An arginine on a helix of the target, a SAM domain-containing protein from Rhizophagus, lay between a cluster of glutamates and a lysine at the site covered by an antibody Fv. All structures and effects described here were predicted by a structural model and have not been verified by experiment.

Target sequence: MSSQASSPASPASPASITEEISTRTMSDVVKDFNTEELIEYLGRKDLKLDENDIKILRKEKISGLAFLKLTKENFRSFGLTLGPATVLAEFIEGLSQKL

Starting Fv: VH: EVQLQESGPSLVKPSQTLSLTCSVTGDSIQLYEWSWIRKFPGNKLEYMGYIFPDGDTGYHPSLKSRISITRDTSKNQYYLQLNSVTTEDTATYYCARSIAEYWGQGTSVTVSS VL: DIVLTQSPATLSVTPGDSVSLSCRASQSVSKLLHWYQQKSHESPRLLIKYASQSVSGIPSRFSGSGSGTDFTLSINSVETEDFGMYFCQQVTNTSATFGGGTKLEIK

Backbone model:
Amino acid sequence: MSSQASSPASPASPASITEEISTRTMSDVVKDFNTEELIEYLGRKDLKLDENDIKILRKEKISGLAFLKLTKENFRSFGLTLGPATVLAEFIEGLSQKL
Amino acid sequence: EVQLQESGPSLVKPSQTLSLTCSVTGDSIQLYEWSWIRKFPGNKLEYMGYIFPDGDTGYHPSLKSRISITRDTSKNQYYLQLNSVTTEDTATYYCARSIAEYWGQGTSVTVSS
Amino acid sequence: DIVLTQSPATLSVTPGDSVSLSCRASQSVSKLLHWYQQKSHESPRLLIKYASQSVSGIPSRFSGSGSGTDFTLSINSVETEDFGMYFCQQVTNTSATFGGGTKLEIK
């Protein structure tokens, strides 16, 4: 009986499960984050974001799904300066690397 | 259904390396973040570090020079290696999924001559 | 280094009382703070995440509030199974510091 969250109920074939894992990217993990989970994650990645950068992300209610679609221009329009905006945009591009 | 179980020595001599294994059942370790946390005598907890699904790791700054967290996805296990231990490393060591959403039952390690 | 100061160190109550446990951070941790319970001879369990978010399987009598430096865990109508240690944890950095704990004990 699962007290474990998120376990798929249906029995998938071993090949199907293996294929799912082999194509998974870090963006697939991040897209399910809510705003606070995203902020914690970014803090762990040592992107040198300061408190004001974090306040902007929280104010704009950026979730993981939204975050993955943002551009440097979007970050600048929210009020981030060129440095943090560039770092975040490049970080997002790197999340498509396969696990 | 997810279960974590720590294993390893209960006694380690000073200056040696502490090596612990966390064996995971009920899920694939490549899909989640995994961590090590320890509890010192006196009820003090310390977060030691983590390993992400992409293999990226992060460590408590005071441990960074002597800690390593690794994994073997084919065995569904992840590992703690703590070099150059002293008596100050005596603690109960826990493995955990995510930031402590699921915990193992803990393993007591004493560092003593 | 971020220091989390929990108060009181020990809180003695009768079942049925409502209580509040304090956690104060030496600098802002925004909402990046978790609360845990640890009973004797058990592993810790997560009660509240991100200051105020509920955790599946945790009784609704547990709630959290606060942001920045001042955080509160509230237990409405303490039950006998609630006695034990309570810890807060900040998660803004790789130190992921825990507080020193509050012991909740029967009066």
């Amino acid at each position: 009986m699962s007290s474990q969250a998120s376990s798929p109920a249906s029995p998938a074939s071993p090949a199907s499960i293996t294929e799912e894992i082999s194509t998974r990217t870090m963006s697939d993990v991040v897209k399910d984050f809510n705003t606070e989970e995203l902020i914690e994650y970014l803090g762990r990645k040592d992107l040198k974001l300061d408190e004001n950068d974090i306040k902007i992300l929280r104010k704009e209610k950026i979730s993981g799904l939204a975050f993955l679609k943002l551009t440097k221009e979007n970050f600048r329009s929210f009020g981030l300066t060129l440095g943090p905006a560039t770092v975040l945009a490049e970080f997002i591009e790197g999340l498509s690397q396969k696990l | 259904e997810v279960q974590l179980q720590e294993s390893g020595p209960s006694l380690v001599k000073p200056s040696q390396t502490l090596s612990l294994t966390c064996s995971v059942t009920g899920d694939s370790i490549q899909l989640y973040e995994w961590s090590w946390i320890r509890k010192f005598p006196g009820n003090k907890l310390e977060y030691m570090g983590y390993i992400f699904p992409d293999g990226d790791t992060g460590y408590h700054p005071s441990l960074k020079s002597r800690i390593s967290i690794t994994r073997d996805t084919s065995k569904n296990q992840y590992y703690l290696q703590l070099n150059s231990v002293t008596t100050e490393d005596t603690a109960t060591y826990y493995c955990a999924r995510s930031i402590a959403e699921y915990w193992g039952q803990g393993t007591s390690v004493t560092v003593s001559s | 280094d971020i220091v989390l100061t929990q108060s009181p160190a020990t809180l003695s109550v009768t079942p049925g009382d409502s209580v509040s446990l304090s956690c104060r951070a030496s600098q802002s941790v925004s909402k990046l703070l978790h609360w845990y319970q640890q009973k004797s001879h058990e592993s810790p369990r997560l009660l509240i995440k991100y200051a105020s978010q509920s955790v599946s399987g945790i009784p609704s009598r547990f709630s959290g509030s606060g942001s920045g430096t001042d955080f509160t865990l509230s237990i409405n109508s303490v039950e006998t199974e609630d006695f034990g240690m309570y810890f807060c944890q900040q998660v803004t950095n790789t130190s992921a510091t825990f507080g020193g704990g509050t012991k909740l004990e029967i009066k």

Numbering is sequential along each chain; binder residues are marked VH or VL, and unmarked residues belong to the target. Initially, the arginine, R44, formed a salt bridge with VH E33, while K45 paired with VH D54 and VH D56. VL Y50 lay across E36, E37 and E40. Each round modified the best design so far, called the template.

Round 1 tested VH P53Y/I99L, replacing a proline that rested against V29 and L99 and an isoleucine that touched E40. When these substitutions were applied, predicted binding went down. The variant could not be placed reliably. Tyrosine may have been too bulky for the proline's position, although the two changes were not separated.

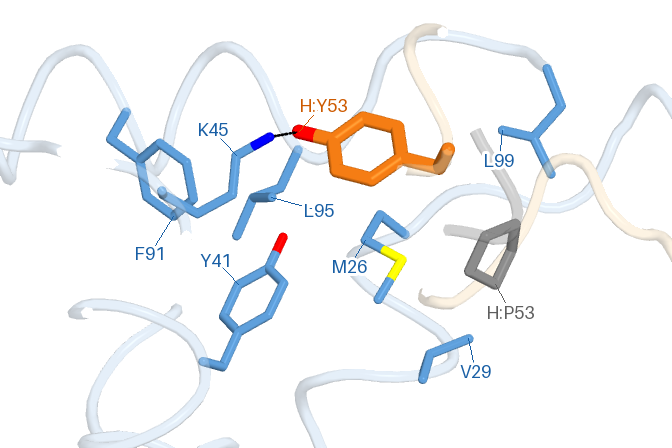
VH P53Y is shown near V29 and L99, with the old side chain gray, the new one orange and target residues blue. Only one of the repeated predictions is pictured each time, with dashes for its possible hydrogen bonds; a bond that most other predictions lack is treated as absent in the text.

Round 2 introduced VL K31H/L32R at CDR-L1 positions that contacted E36 and E40, respectively. With this pair, modelled binding weakened sharply, and no dependable arrangement of the complex emerged. An arginine near the acidic helix was apparently not enough to make up for the side chains removed.

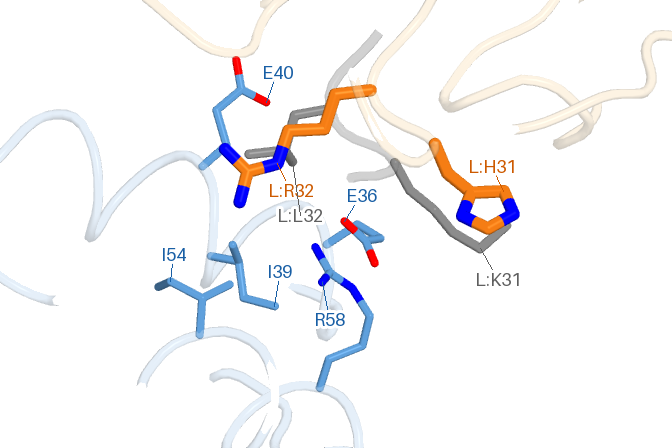
VL K31H/L32R is shown beside E36, I39, E40 and R58.

Round 3 combined VH L31T/Y50M with VL L32I, where the original residues touched R24, R44 and E40, respectively. Under these substitutions, computed affinity moved far downward. The binding geometry was uncertain, but removing the aromatic ring beside R44 was one plausible cost.

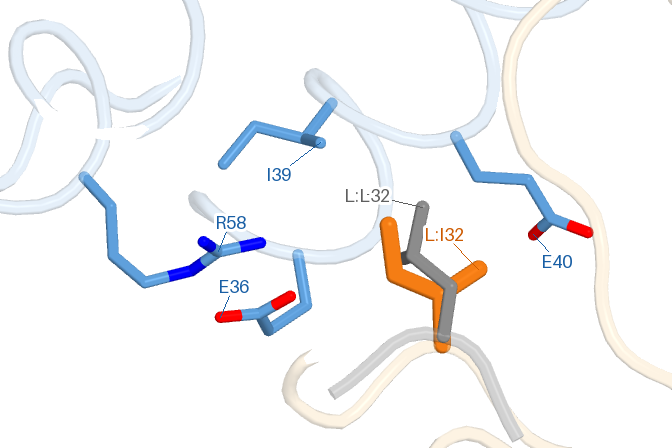
VL L32I is shown with E36, I39, E40 and R58.

Round 4 paired VH F52L with VL K31R. The phenylalanine had lain against Y41, R44 and K45, and the lysine against E36. In silico, affinity improved over the starting design, and the variant became the template. The leucine only grazed those neighbours, the arginine kept the E36 contact, and the Fv shifted, with VH Q30 gaining a hydrogen bond to the L99 backbone. A smaller CDR-H2 side chain may have allowed better seating, though neither substitution was tested alone.

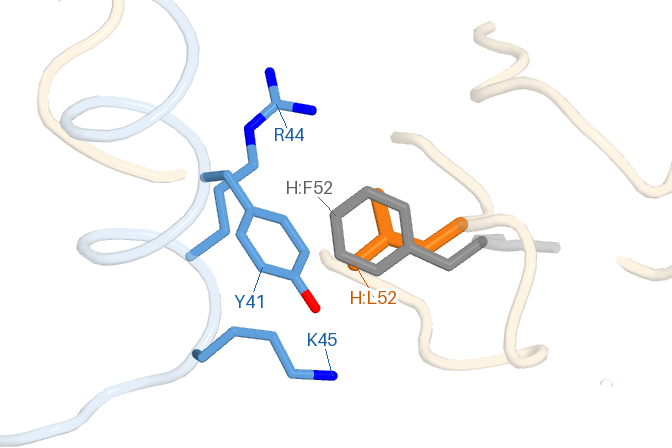
VH F52L is shown against Y41, R44 and K45.

Round 5 made VH D54E/I99V and VL V91L. VH D54 had touched M26 and paired with K45, VH I99 now lacked a stable partner, and VL V91 met E40. With these changes, predicted binding came out weaker than for the template. The new residues preserved those contacts, and VH E54 added a hydrogen bond to Y41, so the contacts did not explain the decline.

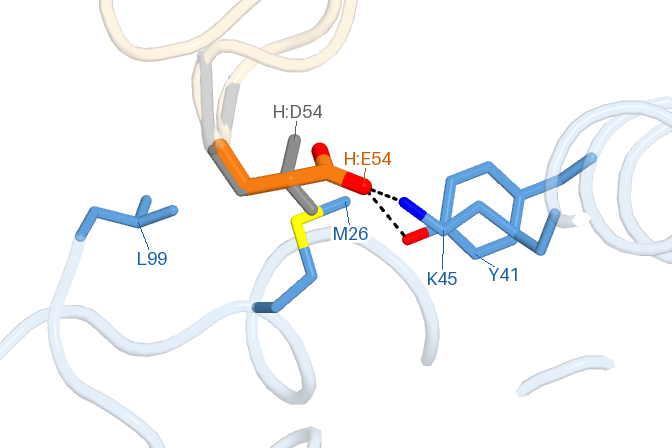
VH D54E is shown among M26, Y41 and K45.

Round 6 tested VH E33K/L52F with VL S30K. The glutamate had paired with R44, the leucine had grazed Y41, R44 and K45, and the serine had hydrogen-bonded to R58. Following these substitutions, the modelled complex showed severely impaired binding and had no reliable geometry. Both lysines were introduced opposite target arginines, making charge repulsion a likely contributor.

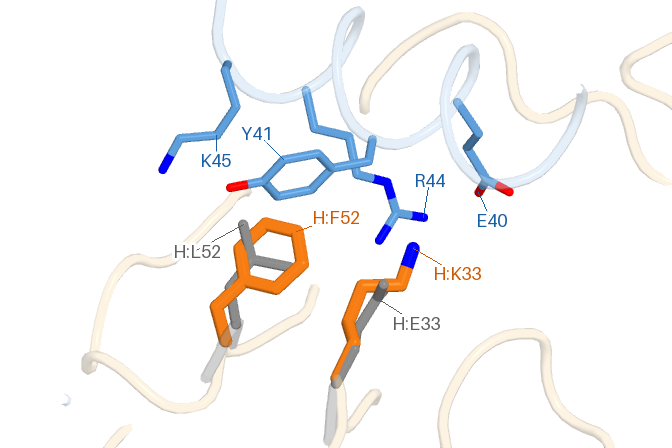
VH E33K/L52F is overlaid on the template's pose near E40, Y41, R44 and K45.

Round 7 introduced VH Q30K/Y50F/L52A/D54M. These positions had supplied the hydrogen bond to L99, contacts around R44 and M26, and a salt bridge to K45. When the set was applied, predicted binding went down steeply. The new contacts could not be established, but the loss of a carboxylate facing K45 may have contributed.

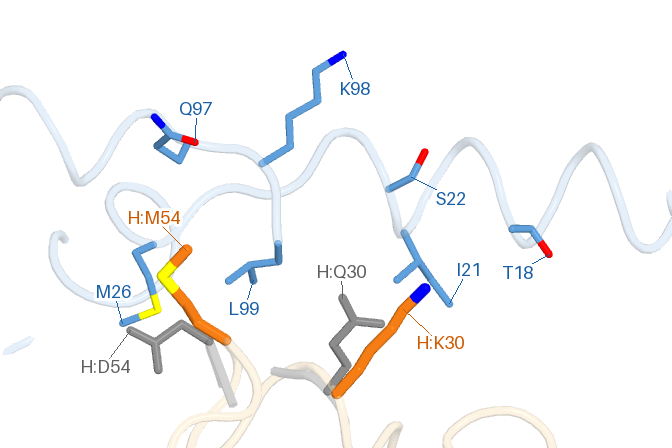
VH Q30K/D54M is overlaid on the template's pose near I21, M26 and L99.

Round 8 made VH L31E/D56Q, replacing a leucine that lay against R24 and an aspartate paired with K45. With this pair, computed binding weakened greatly. The Fv shifted, VH E31 formed a salt bridge with R24, and VH Q56 hydrogen-bonded to K45 and the R44 backbone. The new charge pair perhaps failed to repay the one lost at K45.

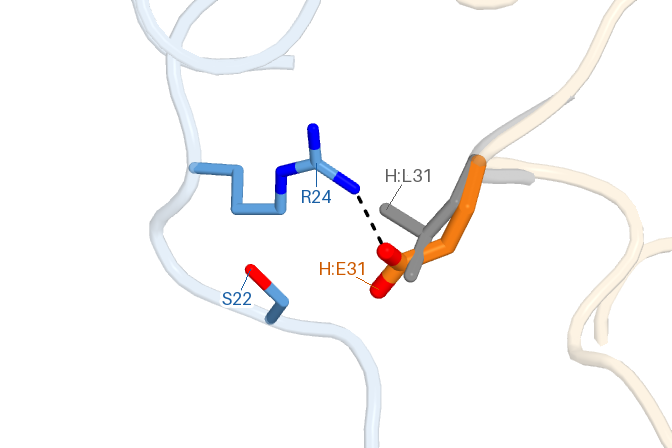
VH L31E is shown near S22 and R24, with the template overlaid on the variant's pose.

Round 9 combined VH L31S with VL L32N/H34V/V91G. The leucines had contacted R24 and I39, respectively, while the valine and, faintly, the histidine met E40. Under these substitutions, predicted affinity fell a long way, and the Fv had no well-defined placement. Stripping several nonpolar side chains at once probably removed useful packing.

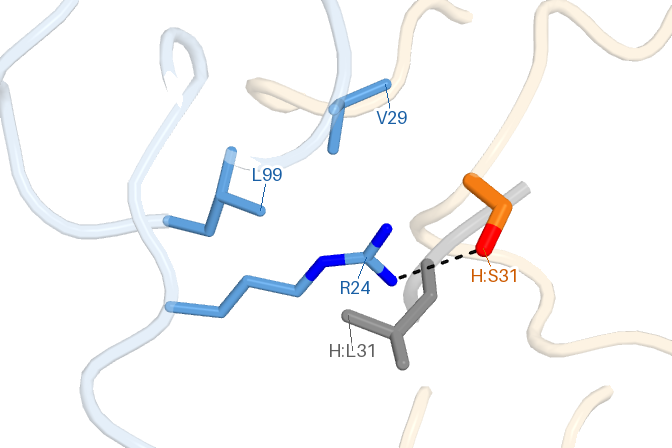
VH L31S is shown with R24, V29 and L99.

Round 10 tested VH A100G with VL S95N/A96P, all at CDR3 positions without a persistent target contact. In silico, affinity improved greatly over the template, which this variant replaced. Of the new residues, only VL P96 reached the target, brushing R44. The Fv nevertheless shifted: VH L52 settled against R44, the VL V91 backbone hydrogen-bonded to R44, and VL S28 bonded to E51, while VL R31 left E36. The benefit was probably indirect, perhaps because proline restricted CDR-L3 to a shape suited to the arginine.

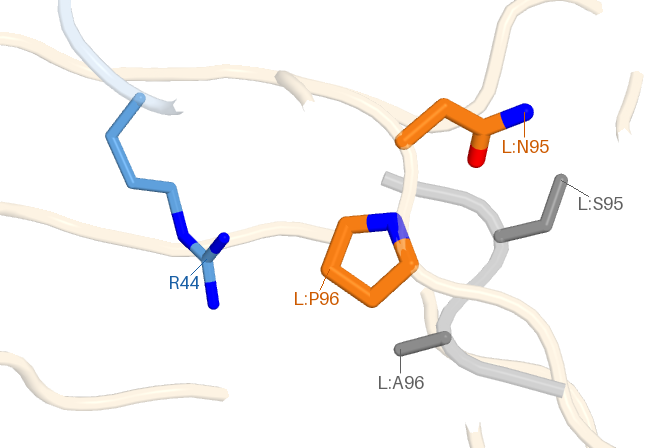
VL S95N/A96P is shown beside R44.

Round 11 made VH Q30A/G55L and VL S30D. The glutamine had bonded to the L99 backbone, the glycine had no regular partner, and the serine had bonded to R58. With these changes, predicted binding came out about equal to that of the template, which was retained. VL D30 formed a salt bridge with R58 but approached the like-charged E51, VH A30 scarcely reached L99, and VH L55 made no lasting contact. Lost packing at R44 and E40 may have offset any gain.

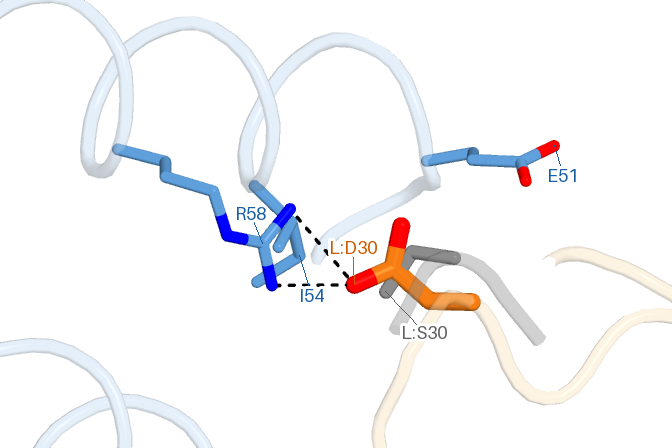
VL S30D is shown with E51, I54 and R58.

Round 12 combined VH Q30Y with VL L32V/T92Q. The glutamine had engaged L99, the leucine had covered I39 and E40, and the threonine had grazed G43. Following these substitutions, the complex showed much poorer predicted binding. No trustworthy geometry was obtained, leaving the loss of the glutamine's hydrogen bond or the leucine's fit as conjectures.

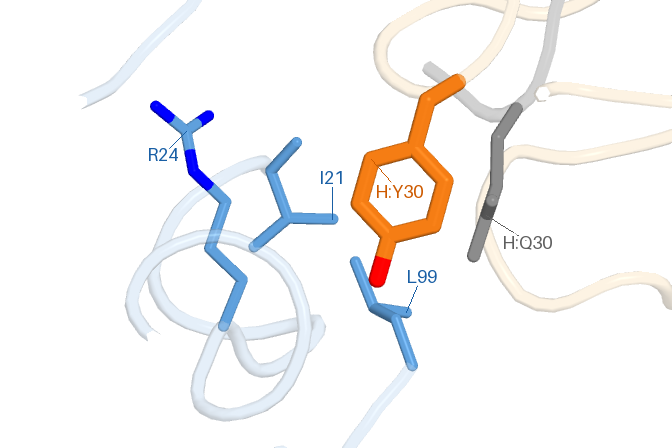
VH Q30Y is shown near I21, R24 and L99.

Round 13 introduced VH L52F and VL S28R/L32F/T94Y. VH L52 had contacted R44, VL S28 had bonded to E51, VL L32 had met I39 and E40, and VL T94 had rested on R44 and D46. When these substitutions were applied, computed binding dropped heavily. The variant's placement was unresolved, but every replacement was larger, suggesting crowding.

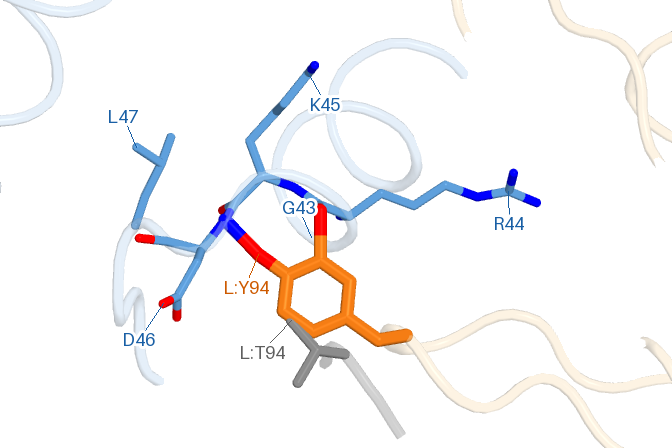
VL T94Y is shown beside the target segment from G43 to L47.

Round 14 tested VH W34R/S98F with VL S30D/T92L. Neither VH residue had a stable target contact, while VL S30 bonded to R58 and VL T92 brushed G43. With this set, modelled binding improved, and the variant became the template. VH F98 lay against E37 and E40, and neighbouring VH I99 reached E37. VL D30 formed salt bridges with both K55 and R58, despite the nearby E36 and E51. VL L92 lightly touched G43 and I54, and VH R34 had no steady partner. The added packing and charge pairing were plausible sources of the gain, but their shares were not isolated.

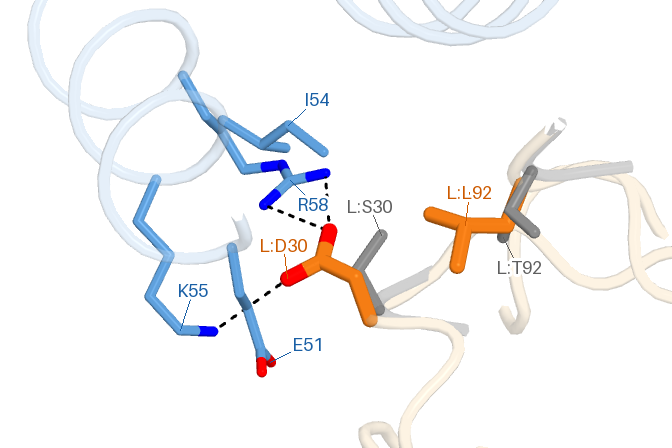
VL S30D/T92L is shown with E51, I54, K55 and R58.

Round 15 made VL L32I/V91Y/L92W. VL L32 had contacted I39, VL V91 had met E40 and bonded through its backbone to R44, and VL L92 had skimmed G43 and I54. Under these substitutions, predicted affinity moved sharply downward. The isoleucine added contact with E40, the tyrosine with R44, and the tryptophan with E51 and I54. However, VH Y50 lost a hydrogen bond to the R44 backbone and VH I99 left E37, suggesting that extra bulk on VL disturbed the fit of VH.

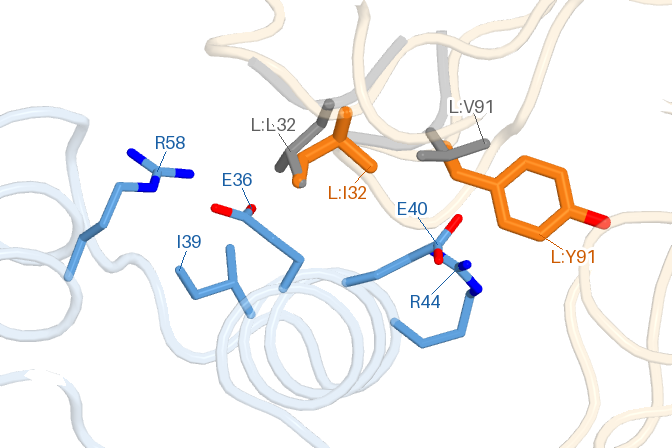
VL L32I/V91Y is shown near I39, E40 and R44.

Round 16 restored two starting residues through VL D30S/P96A. The aspartate had paired with K55 and R58, and the proline had rested against R44. In silico, affinity declined steeply relative to the template. The serine offered only a hydrogen bond to R58, and the alanine hardly reached R44. The VL V91 backbone bond to R44 and the VL T94 contact with D46 also disappeared, consistent with proline organising CDR-L3, although the lost salt bridges could also have mattered.

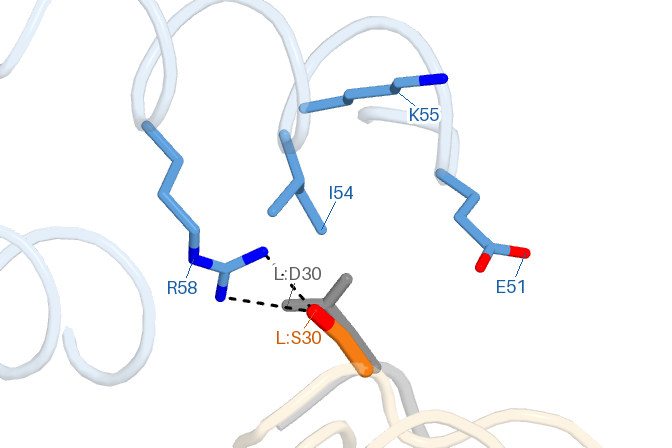
VL D30S is shown with E51, I54, K55 and R58.

Round 17 paired VH Y50V with VL L92A. The tyrosine had lain against R44 and hydrogen-bonded to its backbone, while the leucine had grazed G43 and I54. With this pair, predicted binding came out far weaker than for the template. The valine only brushed R44 and the alanine G43, while VH E33 lost its packing against R44 and VH I99 against E37. Valine probably lacked both the reach and the hydroxyl needed here.

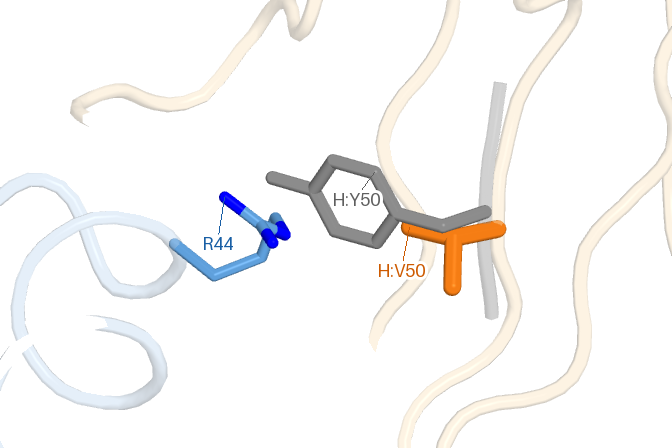
VH Y50V is shown beside R44.

Round 18 tested VH L52D with VL D30Y, replacing the leucine against R44 and the aspartate paired with K55 and R58. Following these substitutions, the modelled complex showed strongly impaired binding. VH D52 formed a salt bridge with K45 and VL Y30 lay against E51 and R58, but VH P53 left V29 and VH D54 left M26. Another acid near K45 apparently did not compensate for the displaced packing and the salt bridges surrendered on VL.

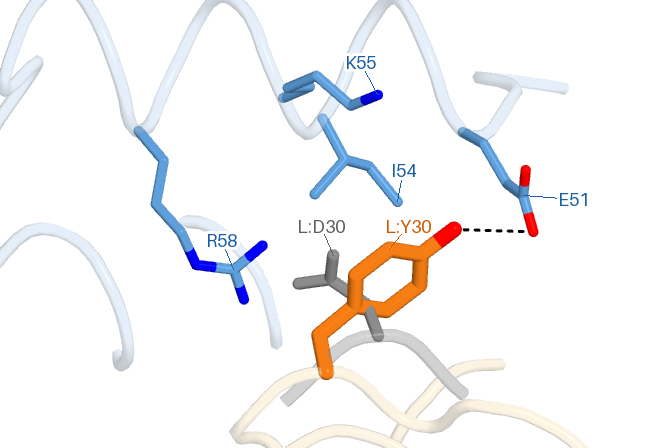
VL D30Y is shown among E51, I54, K55 and R58.

The best design was the template from round 14, carrying VH W34R/F52L/S98F/A100G and VL S30D/K31R/T92L/S95N/A96P, accumulated in rounds 4, 10 and 14. It was predicted to bind far better than the starting Fv, and its interface was modelled with confidence.

Final Fv: VH: EVQLQESGPSLVKPSQTLSLTCSVTGDSIQLYERSWIRKFPGNKLEYMGYILPDGDTGYHPSLKSRISITRDTSKNQYYLQLNSVTTEDTATYYCARFIGEYWGQGTSVTVSS VL: DIVLTQSPATLSVTPGDSVSLSCRASQSVDRLLHWYQQKSHESPRLLIKYASQSVSGIPSRFSGSGSGTDFTLSINSVETEDFGMYFCQQVLNTNPTFGGGTKLEIK

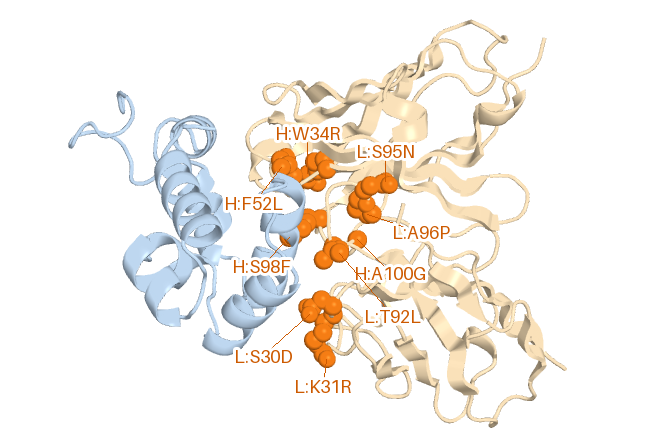
The whole final complex is shown with the target pale blue, the binder pale orange and side chains that differ from the start as orange spheres.

Overall, the predictions favored a binder that enclosed R44, using an acid at VH 33, tyrosine at VH 50, leucine at VH 52 and proline at VL 96, with backbone hydrogen bonds from VL V91 and VL N93. They favored aspartates opposite the other basic residues of the helices, at VH 54 and VH 56 for K45 and at VL 30 for K55 and R58. The acidic stretch of E36, E37 and E40 was covered by the aromatic rings of VL Y50 and VH F98, while compact nonpolar residues, VH P53 and VL L32, met M26, V29 and I39.

The predictions disfavored sets that put lysines opposite R44 and R58, removed an acid facing K45, replaced VH Y50 or VL L32, or added large aromatics to CDR-L3. Because substitutions were always made in groups, these preferences for individual positions remained inferences. Extra local contacts often accompanied weaker predicted binding when existing interactions with R44 or K45 were given up.